Substitutions in a nanobody against TerB

The target is the tellurite resistance protein TerB from Paracoccaceae.

Target sequence: MSAVRGAEAVAKITTLPLHEALVIGALRARCDGAAAHGTFVDELAGLMGPATAERIEAALDGFFDLVLRHGRRPVLRHSASCACVGADEAVLAHLVSIATGGDSEDAMLMACLLVRADMAPAVVSQARLLGLELQRGTPDHPHPPAVQGRAVTLH

Starting nanobody (both chains are numbered sequentially): EVQLVESGGGLVQPGGSLRLSCAASGVTFRPIAMGWFRQAPGKGREFVATHIKFFRIDRTNYADSVKGRFTISRDNAGNSVYLQMNSLRAEDTAVYYCLFSRNWEVEPGSRYDYWGQGTQVTVSS

Backbone model:
């Protein structure tokens, strides 16, 4: 019996960084249709203001237009109300994180796993734009775990 | 400026009930999380309950010590949060703080969180 690995639950949505959860919520809303998409954008505007939500909406459209049209296979998603995160959803959201704050080579490699190789540069560019707009619209990250380095005494 | 004001605290006998309210003013955003923490004398702040709502996510979470006795709710406008406390015990004695957050995770000291000044709950025979 083969497993549907793209739909396999890999996390709870509320354990992800907020910007990754927003990418997943946007995917689910887009796939549910124009009314659900409109509701999601209205809620973004409530969270971060209408001007910021408009820029994020445009970036989401650009990103999903490329990824869903040029994907190597259909992206499996969970329902919009599901607390669980599917493997495909997690990979898409993580690509946005890597493209925004990580090594561009790592982002390119990840994009090549998701879409045709000739589309990977465009996907990374759109993922980076989306991630930067999400950073502008979301609160600061939770404090990172303390990494105790060697203290330097200034006296 | 955002200001949260708790009310409904007081002195109550074991087994009694209280309902805490928290009203927000100056809020220009719709919070993702609303909740309650408490702090007993000489202890750190302890999680009590949260209500998380965004898009199609609508979930409540409770500390194990209060499950079945406490109920969190929020009004339709989203500017007030409530804590119904039933079957109160001496160990529930604490200052109760409400919070609003623009994030899923609610941690004391986070910059995304807005905290009330606290309301005293004392459970004593």
């Amino acid at each position: 019996m083969s497993a549907v690995r793209g739909a396999e639950a890999v996390a709870k949505i509320t354990t992800l960084p907020l910007h990754e959860a927003l990418v997943i919520g946007a995917l689910r809303a887009r796939c549910d249709g124009a009314a659900a998409h409109g509701t999601f954008v209205d809620e973004l505007a409530g969270l971060m203001g209408p001007a910021t939500a408009e820029r994020i909406e445009a970036a989401l459209d650009g990103f999903f237009d490329l990824v869903l049209r040029h994907g190597r296979r259909p992206v499996l998603r969970h329902s919009a109300s599901c607390a669980c995160v599917g493997a495909d959803e997690a990979v898409l959201a993580h690509l946005v994180s890597i493209a925004t704050g990580g090594d561009s080579e790592d982002a390119m490699l990840m994009a090549c796993l998701l879409v045709r190789a000739d589309m990977a540069p465009a996907v990374v560019s759109q993922a980076r734009l989306l991630g930067l707009e999400l950073q502008r619209g979301t609160p600061d990250h939770p404090h990172p775990p303390a990494v105790q380095g060697r203290a330097v005494t200034l006296h | 400026e955002v200001q949260l004001v708790e009310s409904g605290g007081g002195l109550v006998q074991p087994g009694g009930s209280l309902r805490l309210s928290c009203a927000a003013s100056g809020v220009t955003f719709r919070p993702i999380a609303m909740g309650w923490f408490r702090q007993a004398p000489g202890k750190g702040r302890e999680f009590v309950a949260t209500h998380i709502k965004f898009f199609r996510i609508d979930r409540t979470n409770y500390a194990d010590s209060v499950k079945g006795r406490f109920t969190i709710s929020r009004d339709n406008a989203g500017n007030s949060v409530y804590l119904q406390m039933n079957s109160l015990r001496a160990e529930d004695t604490a200052v109760y703080y409400c919070l609003f957050s623009r994030n899923w995770e609610v941690e004391p000291g986070s910059r995304y969180d807005y905290w009330g000044q606290g309301t005293q709950v004392t459970v004593s025979s």

Every structure and binding outcome described here is computed rather than measured.

1. The predicted effect of R30->H on binding is neutral. In CDR1, either residue rests against target G46 and forms a backbone-to-backbone hydrogen bond with it, which needs no particular side chain. The pose shifts, and the starting design remains the current lead.

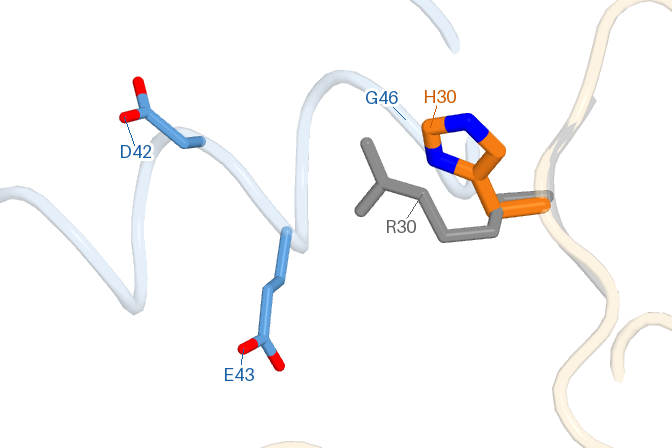
R30->H near target D42, E43 and G46, with the old side chain gray, the new one orange and target residues blue. In every panel, a dashed line is a polar contact in that particular model; the discussion ignores those that don't recur across predictions.

2. With I57->L, modelled binding is essentially unaffected. This CDR2 residue trades target I13 for A83 as the pose moves, while binder R102 and Y112 lose hydrogen bonds to the target backbone. One nonpolar contact replaces another, and the substitution is set aside.

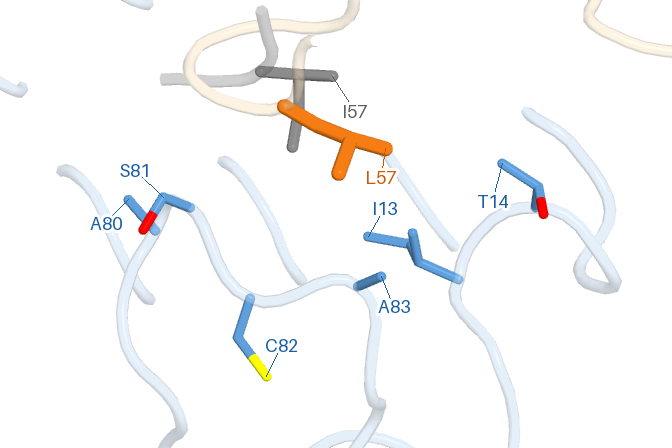
I57->L near target I13, T14 and A80 to A83.

3. The F29->Y/I57->L mutant is predicted to bind more strongly than the current lead, and replaces it. In CDR1, F29 only grazes target G46 and L47, whereas Y29 settles against L47 and M48. L57 again moves to target A83, and in the shifted pose binder K53 forms a salt bridge with target E43. Since I57->L alone was neutral, the tyrosine probably makes the difference, by itself or together with the leucine.

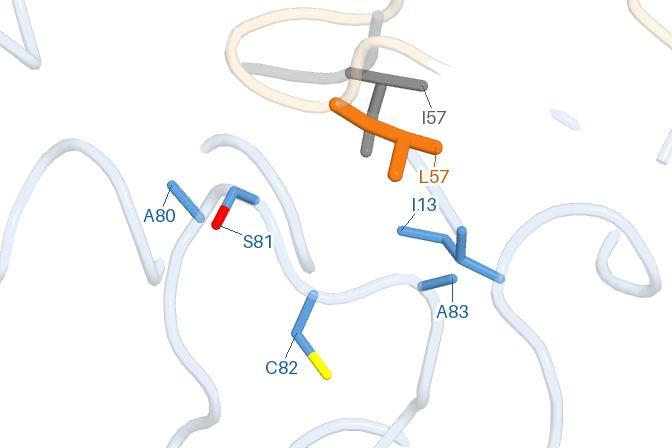
I57->L near target I13 and A80 to A83.

4. R56->M is predicted to help binding and is carried forward. The CDR2 arginine lies against target A80, and methionine reaches both A80 and S81. A flexible, uncharged side chain may suit this loop, where arginine has no salt bridge. Binder E105 and V106 also gain contacts with T153 and V152 in the target's C-terminal tail.

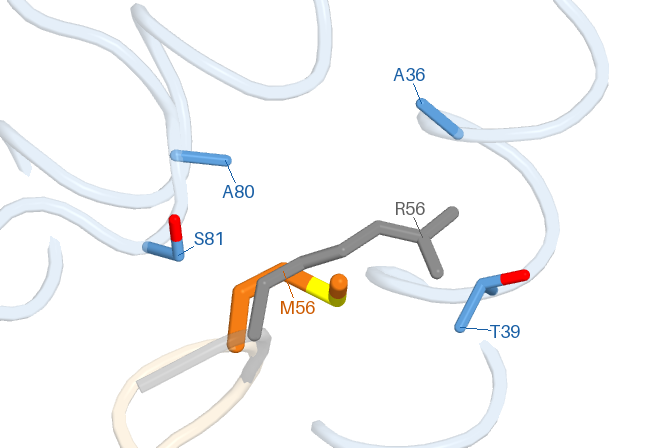
R56->M near target A36, T39, A80 and S81.

5. For R111->L, the computed verdict is strongly detrimental. The CDR3 arginine has no stable target contact, and leucine merely brushes target H143, so local contacts do not explain the drop. The pose shifts, and binder I52 and N61 lose their hold on target L154 and H155, suggesting an indirect effect. R111 stays.

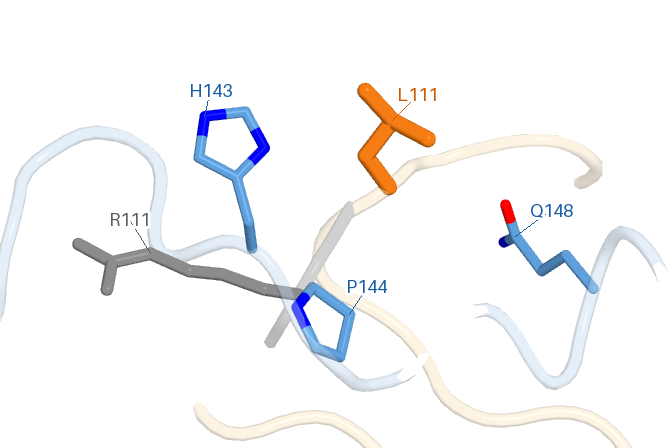
R111->L near target H143, P144 and Q148, with the old binder laid onto the new pose.

6. The predicted effect of R30->H/W104->M is unfavorable, and the pair is dropped. H30 keeps the contacts with target G46. In CDR3, W104 lies against target I13, T14, L18 and A21 and hydrogen bonds to the backbone of T14, L16 and L154. Methionine retains only the packing against I13 and T14. That loss is a plausible cause, though this mutant cannot separate the two substitutions.

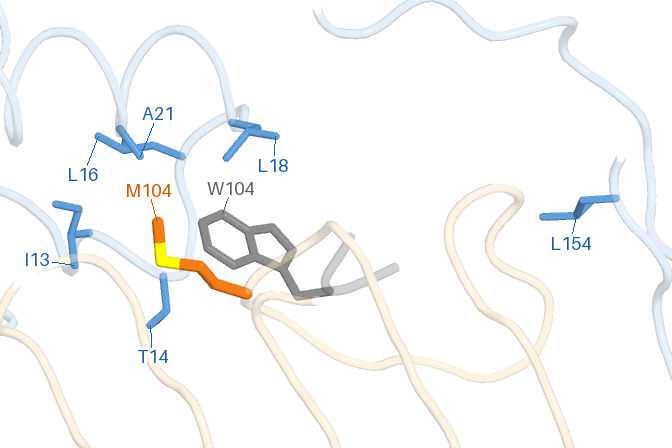
W104->M near target I13, T14, L16, L18, A21 and L154.

7. With R30->H/R111->L, modelled binding suffers, so the current lead stands. H30 again holds target G46, and L111 only skims target H141 and H143. Binder F37 and I52 lose target L154, and M56 loses S81. The decline is smaller than with R111->L alone, for reasons the contacts leave unclear.

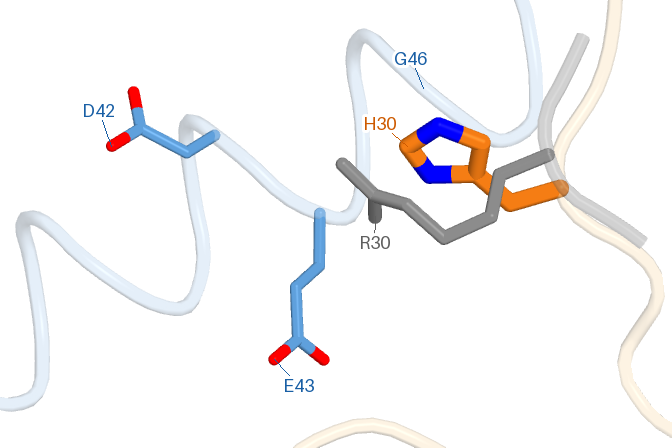
R30->H near target D42, E43 and G46.

8. The W104->M mutant is predicted to bind far less strongly than the current lead and is discarded. Methionine again gives up target L18 and A21 and all of the tryptophan's hydrogen bonds. The pose shifts, and binder F54 also loses target L18. With the substitution now isolated, the likely explanation is that a slim, flexible chain cannot replace a broad ring carrying an NH donor.

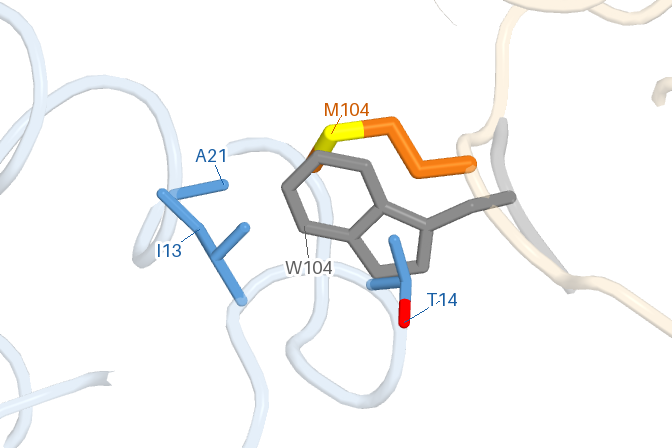
W104->M near target I13, T14 and A21, with the old binder laid onto the new pose.

9. R30->H, made on the current lead, is predicted to hurt binding, so R30 stays. Histidine keeps the backbone hydrogen bond to target G46 but no longer packs against it. Binder N61 loses target H155, and W104 loses its bond to L154. The same substitution was neutral in the starting design, so its effect appears to depend on the surrounding sequence and pose.

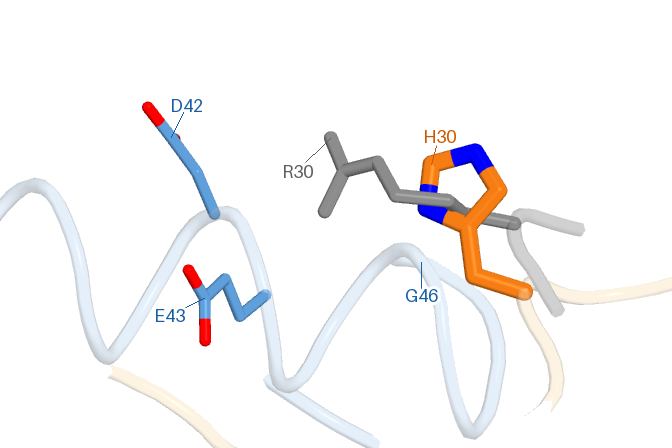
R30->H beside target D42, E43 and G46.

10. For E105->R, the computed verdict is a large loss, and the mutant is not kept. The CDR3 glutamate has a backbone hydrogen bond with target H141, and both packs against and hydrogen bonds to target T153. Arginine loses all of these and only grazes target T14, T15 and P17. Binder F54 slides from target L18 and A21 toward F40, E43 and L47. A longer, oppositely charged side chain seems to unsettle this part of the loop.

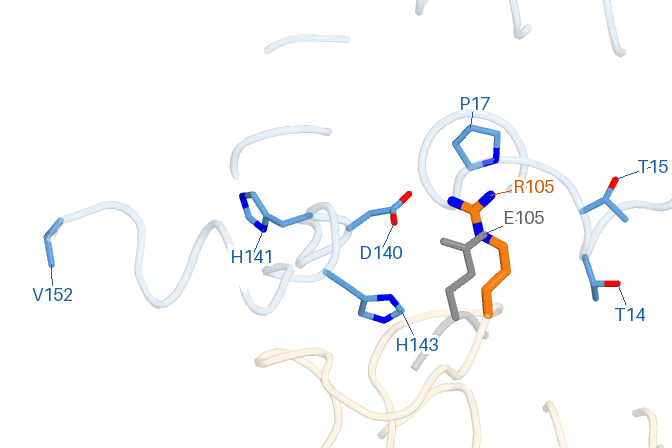
E105->R near target T14, T15, P17, D140, H141, H143 and V152.

11. The predicted effect of E105->R/R111->L is detrimental, and neither substitution is kept. R105 again loses target H141 and T153 and only brushes T14 to P17, while position 111 has no lasting contact before or after. The pair restores the binder's net charge but not its modelled binding. It does less harm than either substitution alone, so the effects do not simply add.

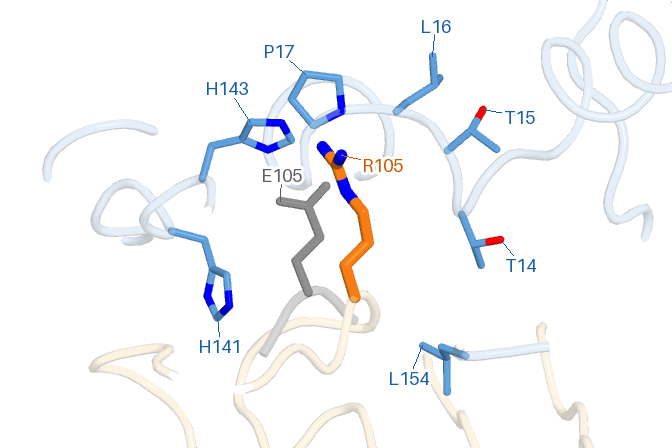
E105->R near target T14 to P17, H141, H143 and L154.

12. With S110->V, modelled binding falls sharply, so S110 stays. The CDR3 serine hydrogen bonds to target H141, whereas valine has no hydroxyl and finds no stable contact. The pose shifts, separating binder Y29 from target M48 and I52 from L154. The small polar residue probably helps position the loop.

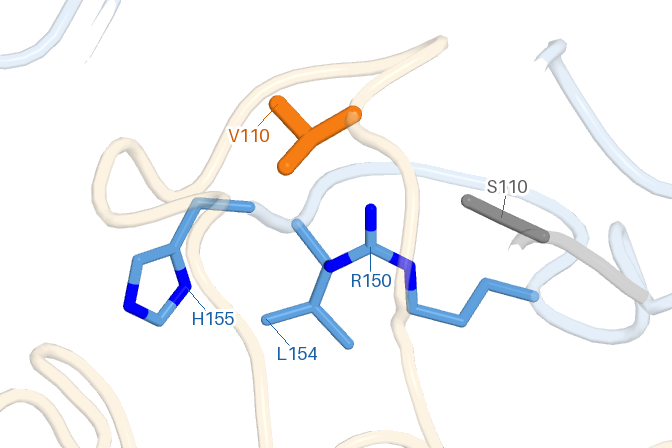
S110->V near target R150, L154 and H155, with the old binder laid onto the new pose.

13. The R59->I mutant is predicted to bind more strongly and becomes the current lead. In CDR2, arginine lightly touches target T14, A83 and H155, and isoleucine just as lightly touches T14 and A83. The gains lie elsewhere: binder L57 adds target S81 and C82, and E107 meets target H141, although E105 loses its hydrogen bond to T153. Removing a long, charged neighbor may let L57 settle against the target loop.

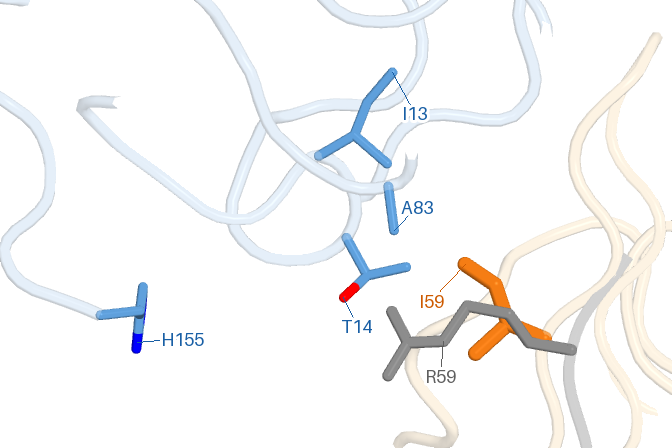
R59->I near target I13, T14, A83 and H155.

14. T28->L is predicted neither to help nor to hurt binding, and is not adopted. The CDR1 threonine only skims target G46, and leucine makes no lasting contact. Extra hydrophobic surface presumably offers little with nothing to bury it against.

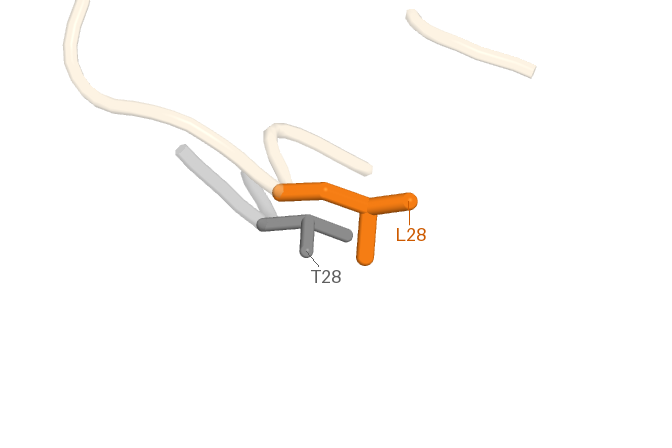
T28->L, with no target residue close enough to draw.

15. For W104->Q, the computed verdict is strongly unfavorable, so W104 stays. Glutamine keeps contact with target T14 and a hydrogen bond to the L16 backbone, but loses I13, L18, A21 and the bond to T14. As the pose shifts, binder R102 and N103 lose target P139, and E105 loses H141. Methionine kept some packing and glutamine keeps a hydrogen bond, but the site seems to need the tryptophan's breadth.

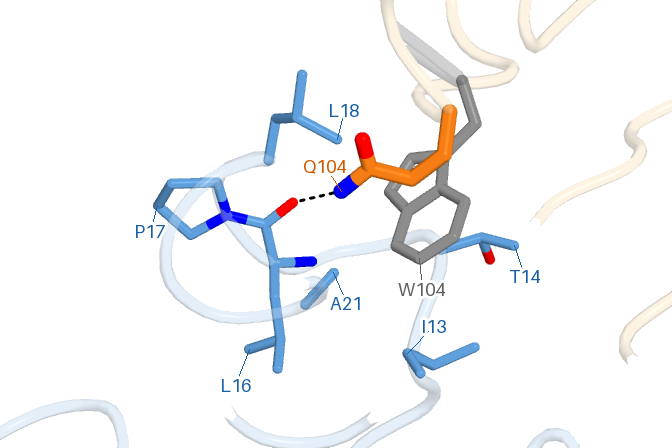
W104->Q near target I13, T14, L16, P17, L18 and A21, with the old binder laid onto the new pose.

16. The predicted effect of F54->W is highly detrimental, and F54 is retained. This CDR2 phenylalanine nestles among target L18, A21, L22 and L47, while tryptophan holds only A21 and L22. A new salt bridge between binder R30 and target E43 does not compensate. The larger ring probably fits this hydrophobic site poorly.

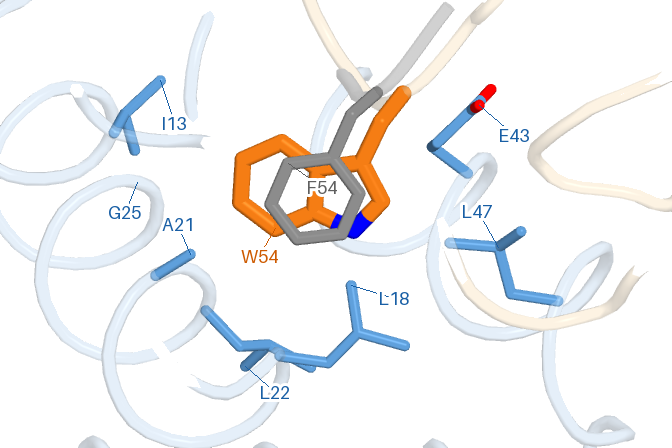
F54->W near target I13, L18, A21, L22, G25, E43 and L47.

17. With Y29->F/M56->G, modelled binding weakens, and the pair is dropped. F29 gives up the tyrosine's packing against target L47 and M48, only grazing G46 and L47. Glycine has no side chain to replace methionine against target A80 and makes only glancing contacts. Both losses fit the earlier mutants, but their shares cannot be separated.

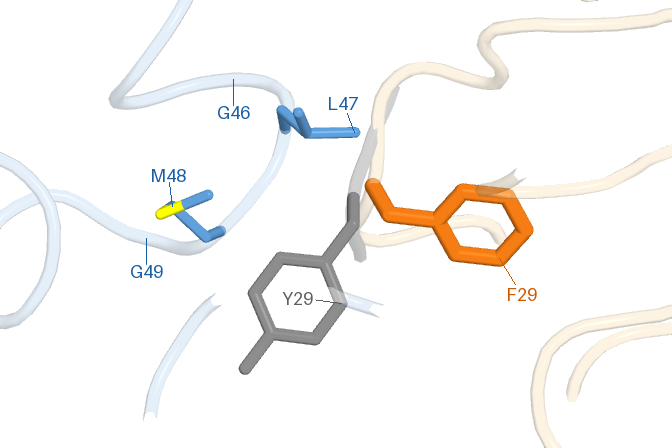
Y29->F near target G46, L47, M48 and G49.

18. The T28->E mutant is predicted to bind about as strongly as the current lead, which stays unchanged. Glutamate loses the faint contact with target G46 and gains no partner. Since leucine and glutamate are both tolerated, this position appears to lie outside the working interface.

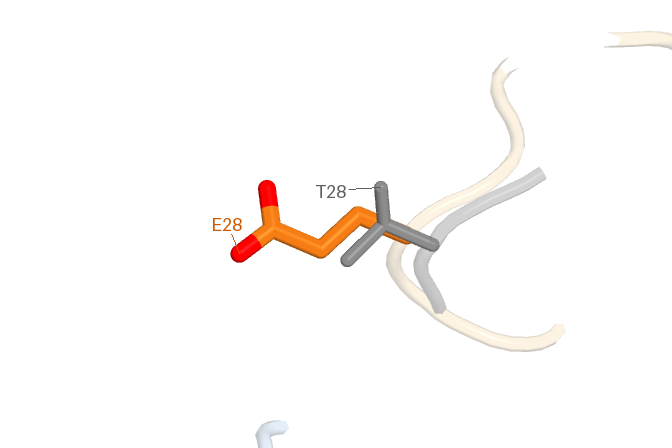
T28->E, with no target residue close enough to draw.

The best design overall is mutant 13, carrying F29->Y/R56->M/I57->L/R59->I. It is predicted to bind far better than the starting nanobody, with a confidently modelled interface.

Final sequence: EVQLVESGGGLVQPGGSLRLSCAASGVTYRPIAMGWFRQAPGKGREFVATHIKFFMLDITNYADSVKGRFTISRDNAGNSVYLQMNSLRAEDTAVYYCLFSRNWEVEPGSRYDYWGQGTQVTVSS

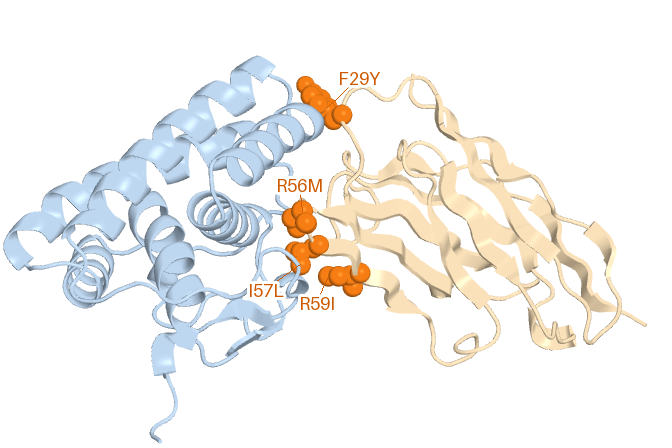
The final complex, with the target pale blue, the binder pale orange and side chains that differ from the start as orange spheres.

Against TerB, the predictions favor aromatic side chains fitted to a hydrophobic, largely helical surface. Binder W104 covers target I13, T14, L18 and A21 and hydrogen bonds to the nearby backbone. Binder F54 sits among target L18, A21, L22 and L47, and Y29 lies against L47 and M48. Binder I32 and F55, never varied, extend this packing. Beside the target's A80 to A83 loop, the models favor uncharged, nonpolar residues at binder positions 56, 57 and 59.

At the edges, the models favor keeping R30 against target G46, and R102, N103, E105, E107 and Y112 along target P139 to H141. They also favor the small polar S110, and R111 despite its lack of direct contact. Position 28 tolerates both substitutions tried. The changes to avoid, as predicted, are a smaller side chain at 104, tryptophan at 54, charge reversal at 105, valine at 110 and leucine at 111.